The target is a DJ-1/PfpI domain-containing protein.

Target sequence: MEQHATTTQTKESGGDGQKLKGKTVAILATDGVEQVELTEPRKALEQAGAKTVLVSPKSGKIQAFRHLDRGDTFDVDLSIQQADPKAFDALFLPGGAHNPDQLRTVPEVVEFVRAFAVTGKPVAAICHAAWTLVEADVVRGKTMTSWPSLRKDLENAGATWVDRDVVVDKGWVTSRKPADIPAFVNKVIEEMTEPQHARAH

Starting nanobody, numbered sequentially along the chain: EVQLVESGGGLVQPGGSLRLSCAASGFTISDYSMSWVRQAPGKGLEWIGRIWDTGFTSYNPSLKSLVTISRDNSKNTLYLQMNSLRAEDTATYYCARPGVRGGTNYDIWGQGTTVTVSS

The two are predicted to dock like this:
């Protein structure tokens, strides 16, 4: 990394594993989230020093899936009704088809996503998660990727879709599927350590 | 310097309605997401709802049919309209400005206004 303006110097943690110290990431998900797309990026962000907050319209726990099979459940940290988009340094939207299919029907979710995007802070989305970004009407003019079946949806909403493991566009980081997660999280962490990008919304 | 002052509390009969006000000074309320919170005697804090800086409102699902939050930016004032009041709505009502880190962390509070619902 050419730009080394992090506080993860060896003095505090014995290394650079704290690049995101002091950062808080909203993870927005509900039932039907693809488990590995939630757990692996969450783990990487926390290992980098970030605090993650699982935000959901559902109370209690959400049910993750491994493809079509039920996975584990995860505690909801904050209801979407109480979540303030300005209180977060980044927004992460994991995938799973049913998860964003439900999220995009919830007015508070759509408004949270729209309001967060206007801040110009980093947005990360993987797999089908971009459906919620389409619903919030914030993809126009973006270059991004997704699960391939969303290509036409994104293009019709004004985005440029590309088939790559990770796409970065002015603080937005998008990926297609679980195999992309290593490249995805690396770029998410990189974007979160950089100065805020100007956004045209 | 920065202050929130609630008013409009008092004694009301069950089934009644009441409108609370929260006057802000030292900051512009339309720049913040503002919340109403209440505390019944001997109980913890209960979040009522929020008006976002954009004007969008969200509510505690258990109270959504009973309350409405609004604001008048020209008066720098937040309002809480409560209808069909019940004895369990007896509480001190606060307006609050959320702090950093999201959730229910509030950095500026009012002193509260007390509502008593009693026949």
């Amino acid at each position: 990394m050419e730009q080394h303006a992090t506080t993860t110097q060896t003095k505090e943690s014995g290394g650079d594993g704290q690049k995101l110290k002091g950062k808080t990431v909203a993870i927005l998900a509900t039932d039907g989230v693809e488990q590995v797309e939630l757990t692996e990026p969450r783990k990487a962000l926390e290992q980098a020093g970030a605090k993650t907050v699982l935000v959901s319209p559902k109370s209690g726990k959400i049910q993750a899936f491994r493809h079509l099979d039920r996975g584990d459940t995860f505690d909801v940290d904050l209801s979407i009704q109480q979540a303030d988009p300005k209180a977060f340094d980044a927004l992460f939207l994991p995938g799973g088809a049913h998860n964003p299919d439900q999220l995009r029907t919830v007015p508070e979710v759509v408004e949270f996503v729209r309001a967060f995007a206007v801040t110009g802070k980093p947005v990360a989305a993987i797999c089908h998660a971009a459906w919620t970004l389409v619903e919030a009407d914030v993809v126009r003019g973006k270059t991004m990727t997704s699960w391939p079946s969303l290509r036409k949806d994104l293009e019709n909403a004004g985005a440029t879709w590309v088939d790559r493991d990770v796409v970065v566009d002015k603080g937005w980081v998008t990926s297609r599927k679980p195999a992309d997660i290593p490249a995805f999280v690396n770029k998410v962490i990189e974007e979160m350590t950089e100065p805020q990008h100007a956004r045209a919304h | 310097e920065v202050q929130l002052v609630e008013s409009g509390g008092g004694l009301v009969q069950p089934g009644g309605s009441l409108r609370l006000s929260c006057a802000a000074s030292g900051f512009t309320i339309s720049d913040y997401s503002m919340s109403w919170v209440r505390q019944a005697p001997g109980k913890g804090l209960e979040w009522i709802g929020r008006i976002w800086d954009t004007g969008f409102t969200s509510y505690n699902p258990s109270l959504k049919s009973l309350v409405t939050i609004s604001r008048d930016n020209s008066k720098n004032t937040l309002y809480l309209q409560m209808n069909s009041l019940r004895a369990e709505d007896t509480a001190t009502y606060y307006c609050a400005r959320p702090g950093v880190r999201g959730g229910t962390n509030y950095d500026i509070w009012g002193q509260g206004t007390t509502v008593t619902v009693s026949s």

All structures and binding changes here are computed by a structure prediction model, not measured.

What does S58K/Y59P do to the starting design?

Prediction: The pair is expected to hurt. In the binder's CDR2, Ser58 hydrogen-bonds to the backbone of target Gln81 and rests against Glu108, while its neighbour Tyr59 only grazes Gln81. The variant cannot be placed reliably, so its contacts are unknown. A long lysine may crowd the site, or proline may distort the backbone. The starting design remains the incumbent, the best so far.

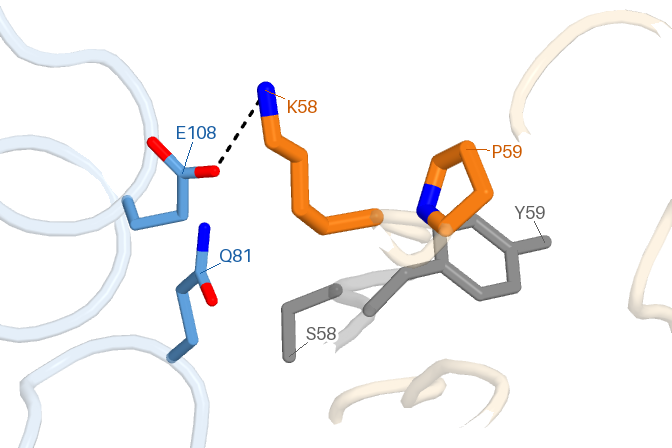
S58K/Y59P near target Gln81 and Glu108, with old side chains gray, new ones orange and target residues blue. Here and below, any dashes link polar atoms that lie close in one sampled model; the description keeps to bonds found in a majority of the models.

How does the binder fare with R50Y/W52G/R101S?

Prediction: The modelled interaction gets weaker. Binder Arg50 hydrogen-bonds to the target backbone at Gln82 and Ala83, binder Trp52 covers target Pro85, Glu111, Phe112 and Ala115, and binder Arg101 hydrogen-bonds to target Gly22 and Thr24. With all three replaced, no dependable binding mode emerges, and the loss cannot be assigned to any one mutation.

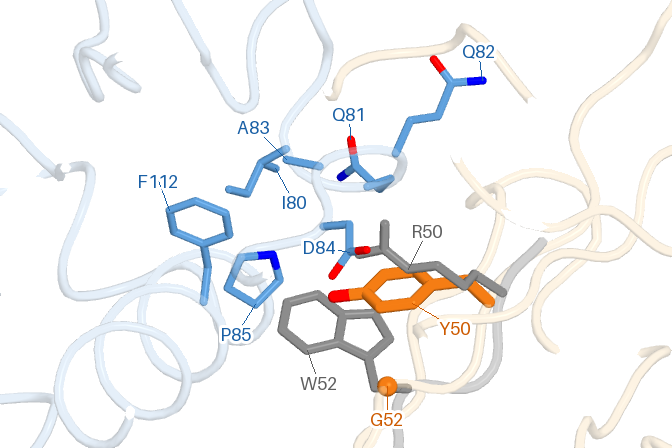
R50Y/W52G beside target Ile80 through Pro85 and Phe112.

What follows from I29F/P98L/V100T?

Prediction: Predicted affinity is much higher. In CDR3, Pro98 only brushes target Asp84, whereas Leu98 lies against target Gln82. Val100 skims target Ala87, whereas Thr100 settles against target Lys86. Binder position 29 makes no lasting contact either way.

Elsewhere, target Asp84 gains a hydrogen bond from binder Ser33 and a salt bridge with binder Arg50, although the like charge of binder Asp53 also comes close. Some contacts with target Gln81 and Gln82 disappear. Replacing a rigid proline may let the loop reseat, but the mutations share the credit. This variant becomes the incumbent.

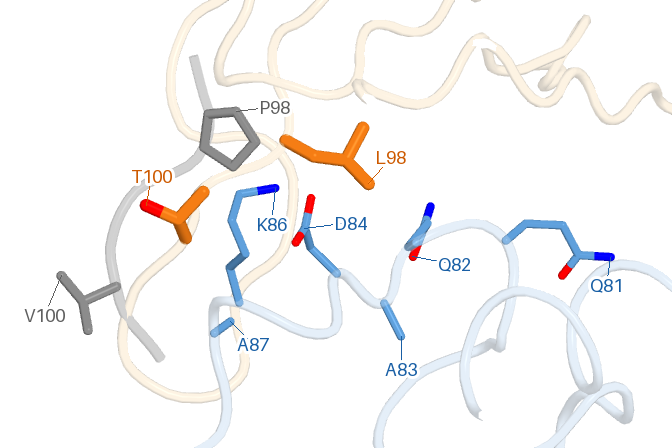
P98L/V100T with target Gln82, Asp84, Lys86 and Ala87.

Where does L98P/T104G/N105V lead?

Prediction: The design is less likely to bind, by the model. Restoring proline moves binder position 98 from target Gln82 to Asp84. Val105 cannot make the side-chain hydrogen bonds of asparagine, and the link to target Gln82 goes, as do the faint contacts of binder Thr104. The salt bridge from binder Asp53 to target Lys86 and the backbone bond from binder Gly103 to target Ala87 also vanish, suggesting a wider loosening. The incumbent stays.

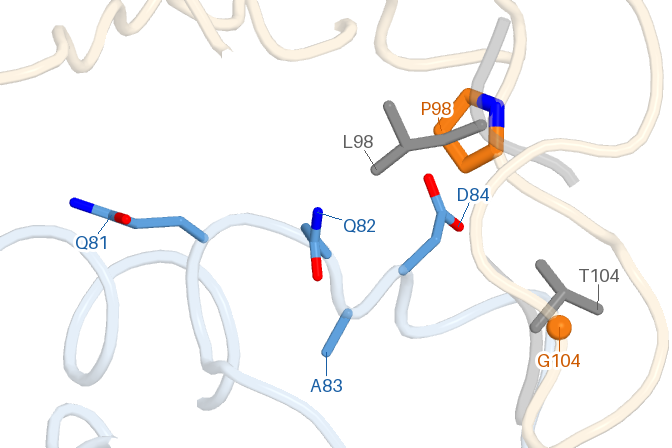
L98P/T104G alongside target Gln81 through Asp84.

What is the effect of R50F/G103F?

Prediction: This step is expected to hurt badly. In the incumbent, Arg50 bonds to the backbone of target Ala83 and pairs with Asp84, while binder Gly103 shares a backbone hydrogen bond with target Ala87. The model finds no convincing placement for the variant. Phenylalanine offers neither arginine's charge nor its hydrogen-bond donors, and at 103 it may be too bulky for such a close approach.

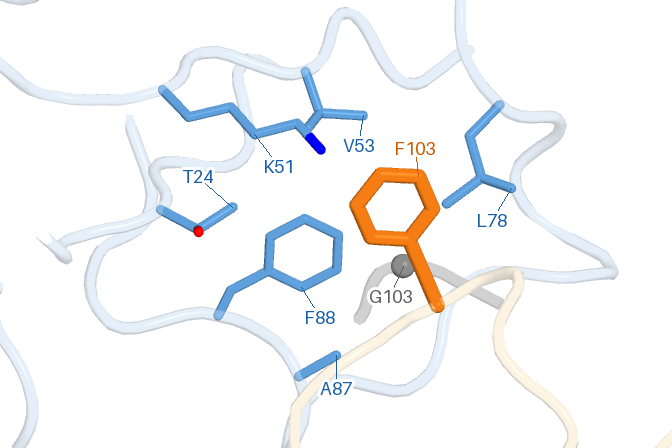
G103F among target Thr24, Lys51, Val53, Leu78, Ala87 and Phe88.

How does W52F/S58Y/T100R compare with the incumbent?

Prediction: Predicted affinity is much lower. Binder Trp52 spreads over target Pro85, Glu108, Glu111 and Phe112, while binder Ser58 and Thr100 meet target Glu108 and Lys86, respectively. The new arrangement is too uncertain to read. Possible causes include less ring surface at 52, crowding at 58 and a positive arginine beside the target's lysine.

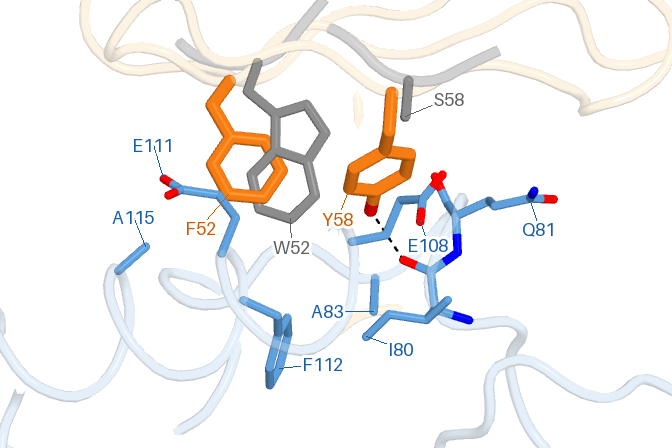
W52F/S58Y near target Gln81, Glu108, Glu111 and Phe112.

What happens with T104G/N105G?

Prediction: The modelled interaction gets much stronger. Binder Asn105 already hydrogen-bonds to target Gln82, and Gly105 now does so backbone to backbone. Binder position 104 stays in light contact with target Leu78, Gln82 and Ala87, while binder Phe56 loses its packing against target Pro107 and Glu108.

These contacts alone hardly explain so large a gain. Glycine can adopt backbone angles that other residues find costly, so CDR3 may lie more comfortably along the target. Both mutations are carried forward in the new incumbent.

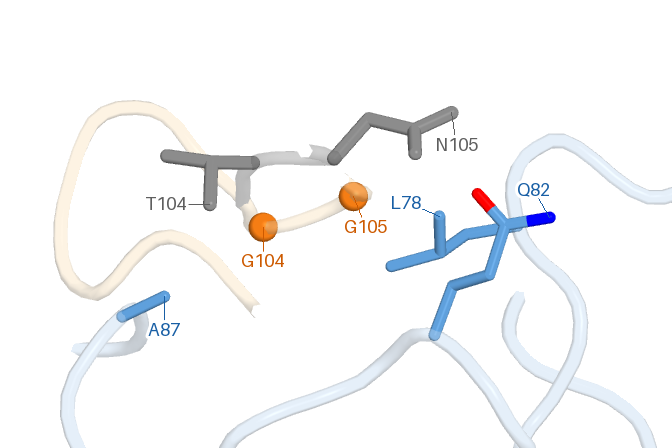
T104G/N105G beside target Leu78, Gln82 and Ala87.

What does the model make of S33R/R50L/Y106N?

Prediction: It rates the variant far less likely to bind. Binder Leu50 loses arginine's hydrogen bond to the backbone of target Ala83, and binder Asn106 gives up tyrosine's packing against target Gln82. The new Arg33 reaches further than serine, bonding to the target backbone at Gln82 and Ala83, yet CDR3 loses further contacts with target Lys51, Gln82 and Lys86. An arginine supplied from CDR1 apparently cannot offset these combined losses.

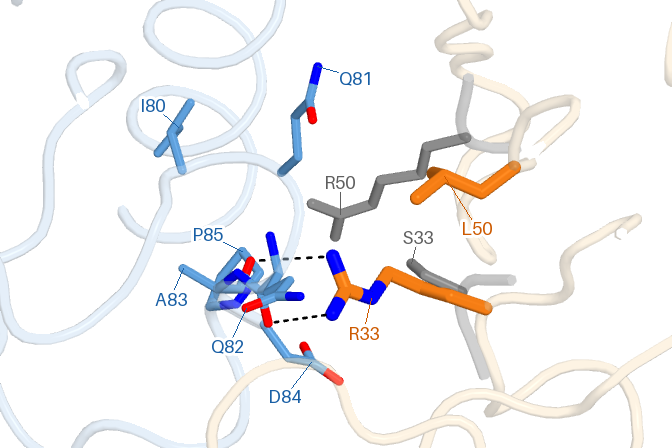
S33R/R50L along target Ile80 through Pro85.

How does S33A/L98Y/G102T affect binding?

Prediction: The modelled interaction becomes far weaker. In the incumbent, Ser33 lightly touches target Asp84, Leu98 leans on target Gln82, and the Gly102 backbone hydrogen-bonds to target Lys51. No trustworthy complex is predicted for the variant. Larger side chains at 98 and 102 may disturb the fit of CDR3, though the lost hydroxyl at 33 could also matter.

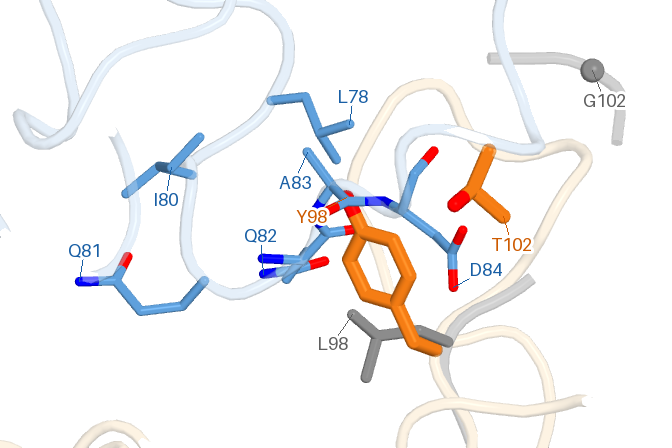
L98Y/G102T laid onto the incumbent's pose, near target Leu78 and Ile80 through Asp84.

What comes of R50I/L98T?

Prediction: Predicted affinity falls sharply. These mutations replace the binder side chains that meet the target's Ala83 backbone and Gln82, and the model can no longer settle on how the proteins join. Isoleucine cannot reproduce arginine's hydrogen bond, and threonine has less nonpolar surface than leucine. Every replacement of Arg50 so far accompanies a loss, though always alongside other mutations.

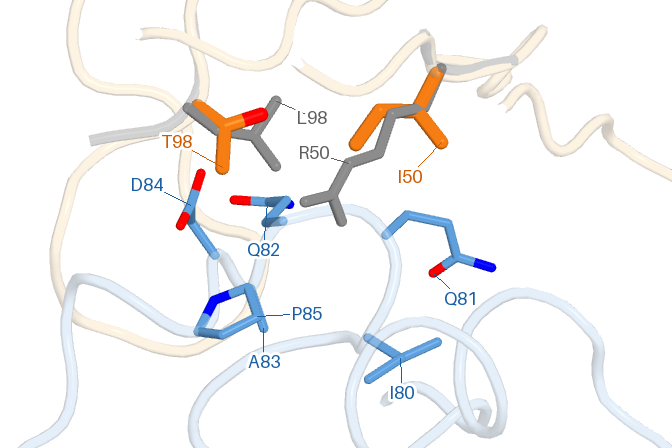
R50I/L98T superimposed on the incumbent's pose, with target Ile80 through Pro85.

What does D31S/T100V do?

Prediction: Predicted affinity is about the same. Binder Val100 sits against target Lys86 just as threonine does, and the two are similar in shape, so the hydroxyl seems dispensable. Binder Ser31 keeps only a glancing contact with that lysine, in place of the backbone hydrogen bond from Asp31. The incumbent is retained.

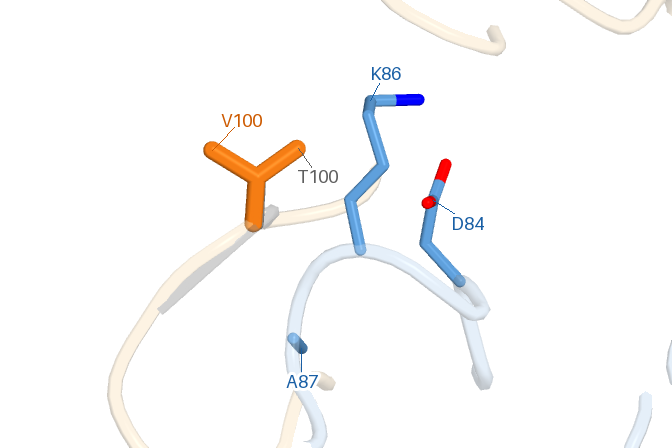
T100V next to target Asp84, Lys86 and Ala87.

How does the design respond to S33A/L98V/G105V?

Prediction: The combination is expected to hurt greatly. Binder Leu98 and Gly105 both engage target Gln82, one by side chain and one by backbone, and binder Ser33 lies at the edge of target Asp84. The variant's position is unresolved. Valine branches close to the backbone and may restrict the loop at 105, which would also fit the loss with L98P/T104G/N105V, but neither step isolates it.

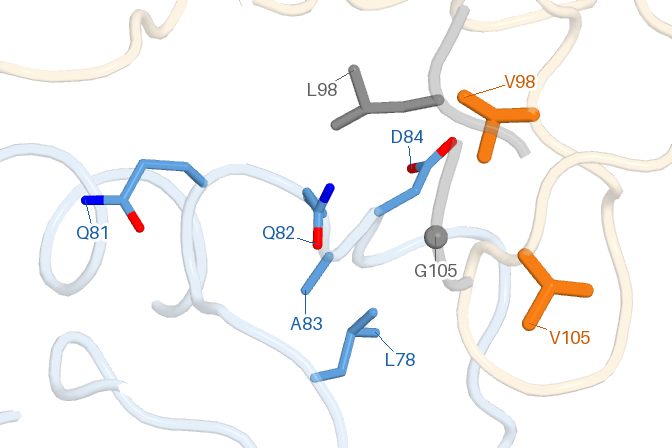
L98V/G105V with target Leu78 and Gln81 through Asp84.

What is the result of G104N/Y106F?

Prediction: The modelled interaction is essentially unchanged. Binder Phe106 stays against target Gln82, suggesting that tyrosine's ring matters more than its hydroxyl. Asn104, like glycine, only skirts target Leu78, Gln82 and Ala87. The backbone bond from binder Gly105 to target Gln82 is lost while one forms between binder Gly102 and target Ala87, perhaps an even trade. Neither mutation is kept.

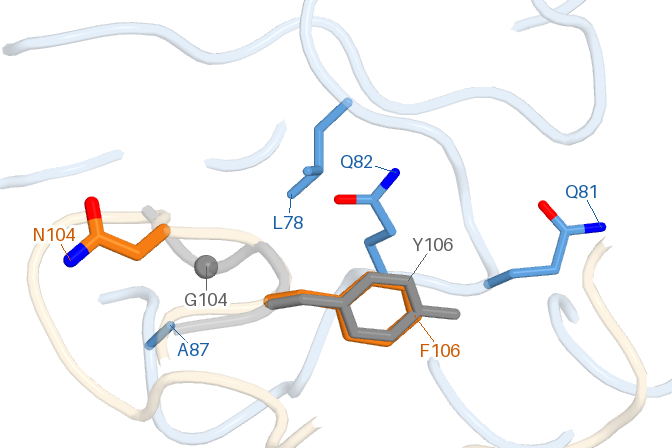
G104N/Y106F near target Leu78, Gln81, Gln82 and Ala87.

Where does G99L/G102Y take the design?

Prediction: It is less likely to bind, by the model. Binder Leu99 keeps glycine's marginal contact with target Asp84 and Ala87, and binder Tyr102 preserves the backbone hydrogen bond to target Lys51. Binder Thr100 even gains a backbone bond to target Ala87. The contacts do not explain the decline, although losing two glycines might strain the loop.

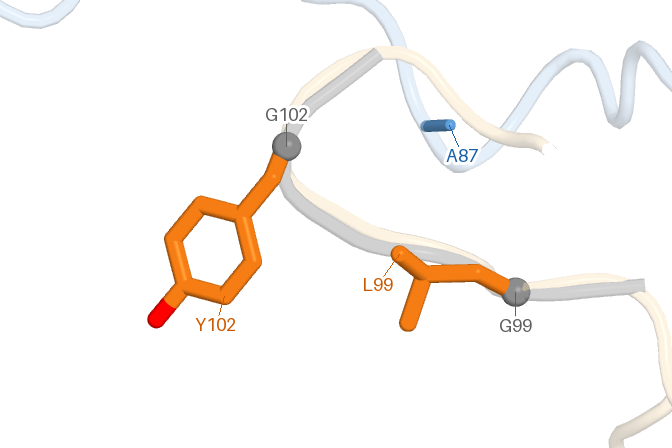
G99L/G102Y beside target Ala87.

What happens with W52A/F56H/T100W?

Prediction: The modelled interaction gets much weaker. Binder Ala52 no longer reaches target Pro85, Glu111 and Phe112, and the nanobody shifts on the target. Binder His56 and Trp100 retain their predecessors' contacts with target Glu111 and Lys86, respectively. Losing a broad ring over proline and phenylalanine is a plausible cause, though the other mutations may contribute.

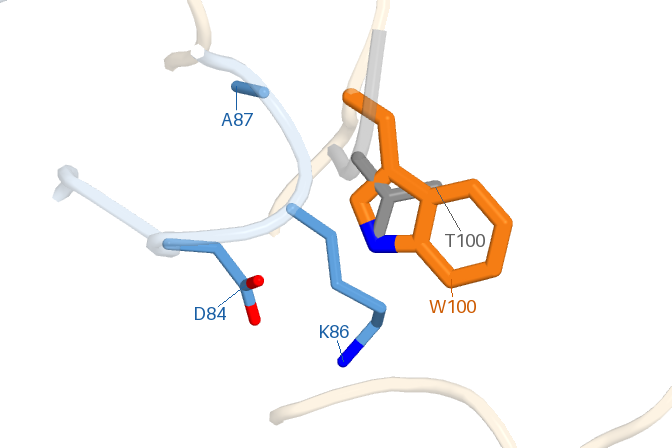
T100W with target Asp84, Lys86 and Ala87.

How does W52R/T54H/L98V fare?

Prediction: Predicted affinity is lower. Binder Arg52 forms salt bridges with target Asp84 and Glu111, bonds to the Ala83 backbone and still lies against Pro85, but it lacks tryptophan's contact with Phe112. Binder Val98 meets target Asp84 instead of Gln82, and binder position 54 remains on the fringe of target Glu111. Charged groups must shed water to pair up, so the new bridges may not repay the lost packing.

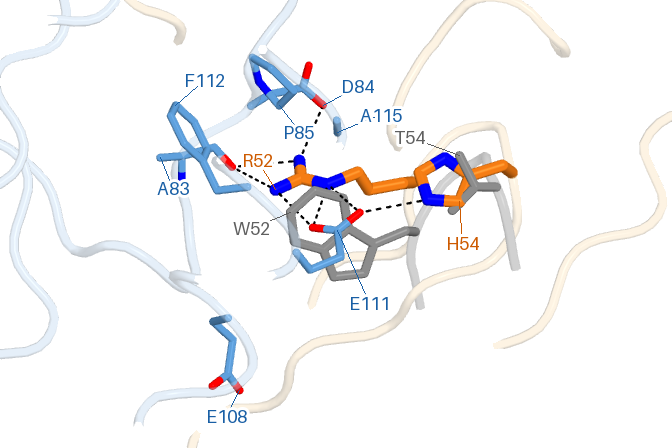
W52R/T54H among target Ala83, Asp84, Pro85, Glu111 and Phe112.

What is the effect of T100M/G104V?

Prediction: The pair is expected to make little difference. Binder Met100 takes over the packing against target Lys86, and Val104 remains as peripheral as glycine. Backbone bonds from binder Asp31 to target Lys86 and from binder Gly105 to target Gln82 disappear, while binder Gly102 gains one to target Ala87. Both mutated positions appear tolerant, and the incumbent stays.

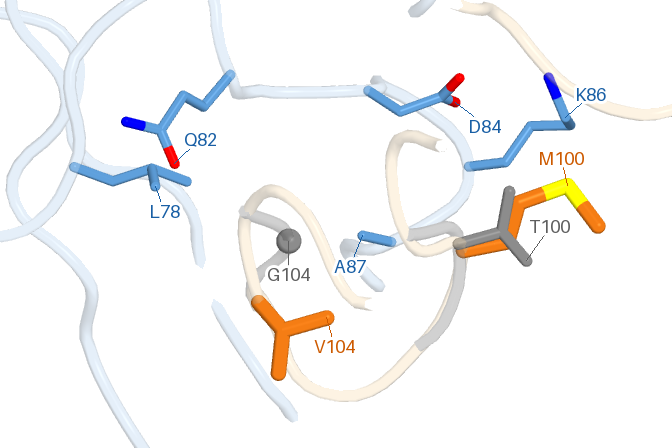
T100M/G104V near target Leu78, Gln82, Asp84, Lys86 and Ala87.

The best design overall carries I29F/P98L/V100T/T104G/N105G. Its interface is confidently modelled, and its predicted affinity is much higher than that of the starting nanobody.

Final sequence: EVQLVESGGGLVQPGGSLRLSCAASGFTFSDYSMSWVRQAPGKGLEWIGRIWDTGFTSYNPSLKSLVTISRDNSKNTLYLQMNSLRAEDTATYYCARLGTRGGGGYDIWGQGTTVTVSS

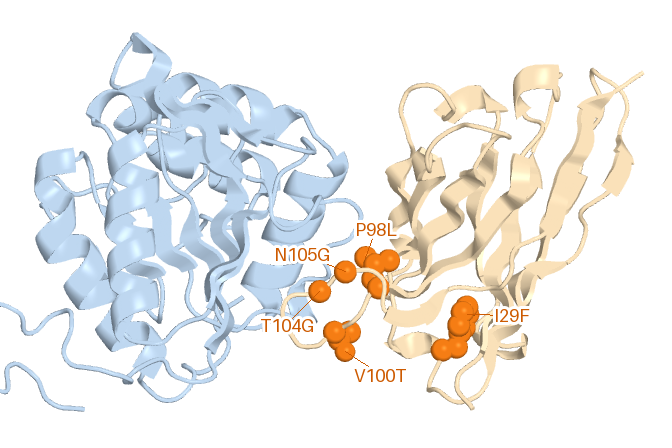
The whole final complex, with the target pale blue, the binder pale orange and side chains that differ from the start as orange spheres.

The predictions favor a binder that holds the target loop from Gln81 to Ala87 and covers the adjoining helix. In CDR2, they favor arginine at 50, to hydrogen-bond to the backbone of target Ala83, and tryptophan at 52, to cover target Pro85, Glu111 and Phe112. Around these, binder Asp53 pairs with target Lys86, binder Phe56 meets target Glu111, and binder Trp47 and the small Ser58 rest against target Glu108.

In CDR3, they favor leucine at 98 and an aromatic ring at 106, both against target Gln82, with a glycine-rich stretch whose backbone can bond to target Lys51, Gln82 and Ala87. Binder position 100 accepts threonine, valine or methionine, and 104 accepts glycine, asparagine or valine.

The predictions disfavor replacing binder Arg50, Trp52 or Leu98, enlarging Ser58, or adding bulk at Gly99, Gly102, Gly103 or Gly105. Because every step combines mutations, these preferences are inferred from patterns across variants. Extra hydrogen bonds or salt bridges alone do not ensure higher predicted affinity, and the favored designs keep both their packing and a pliable CDR3.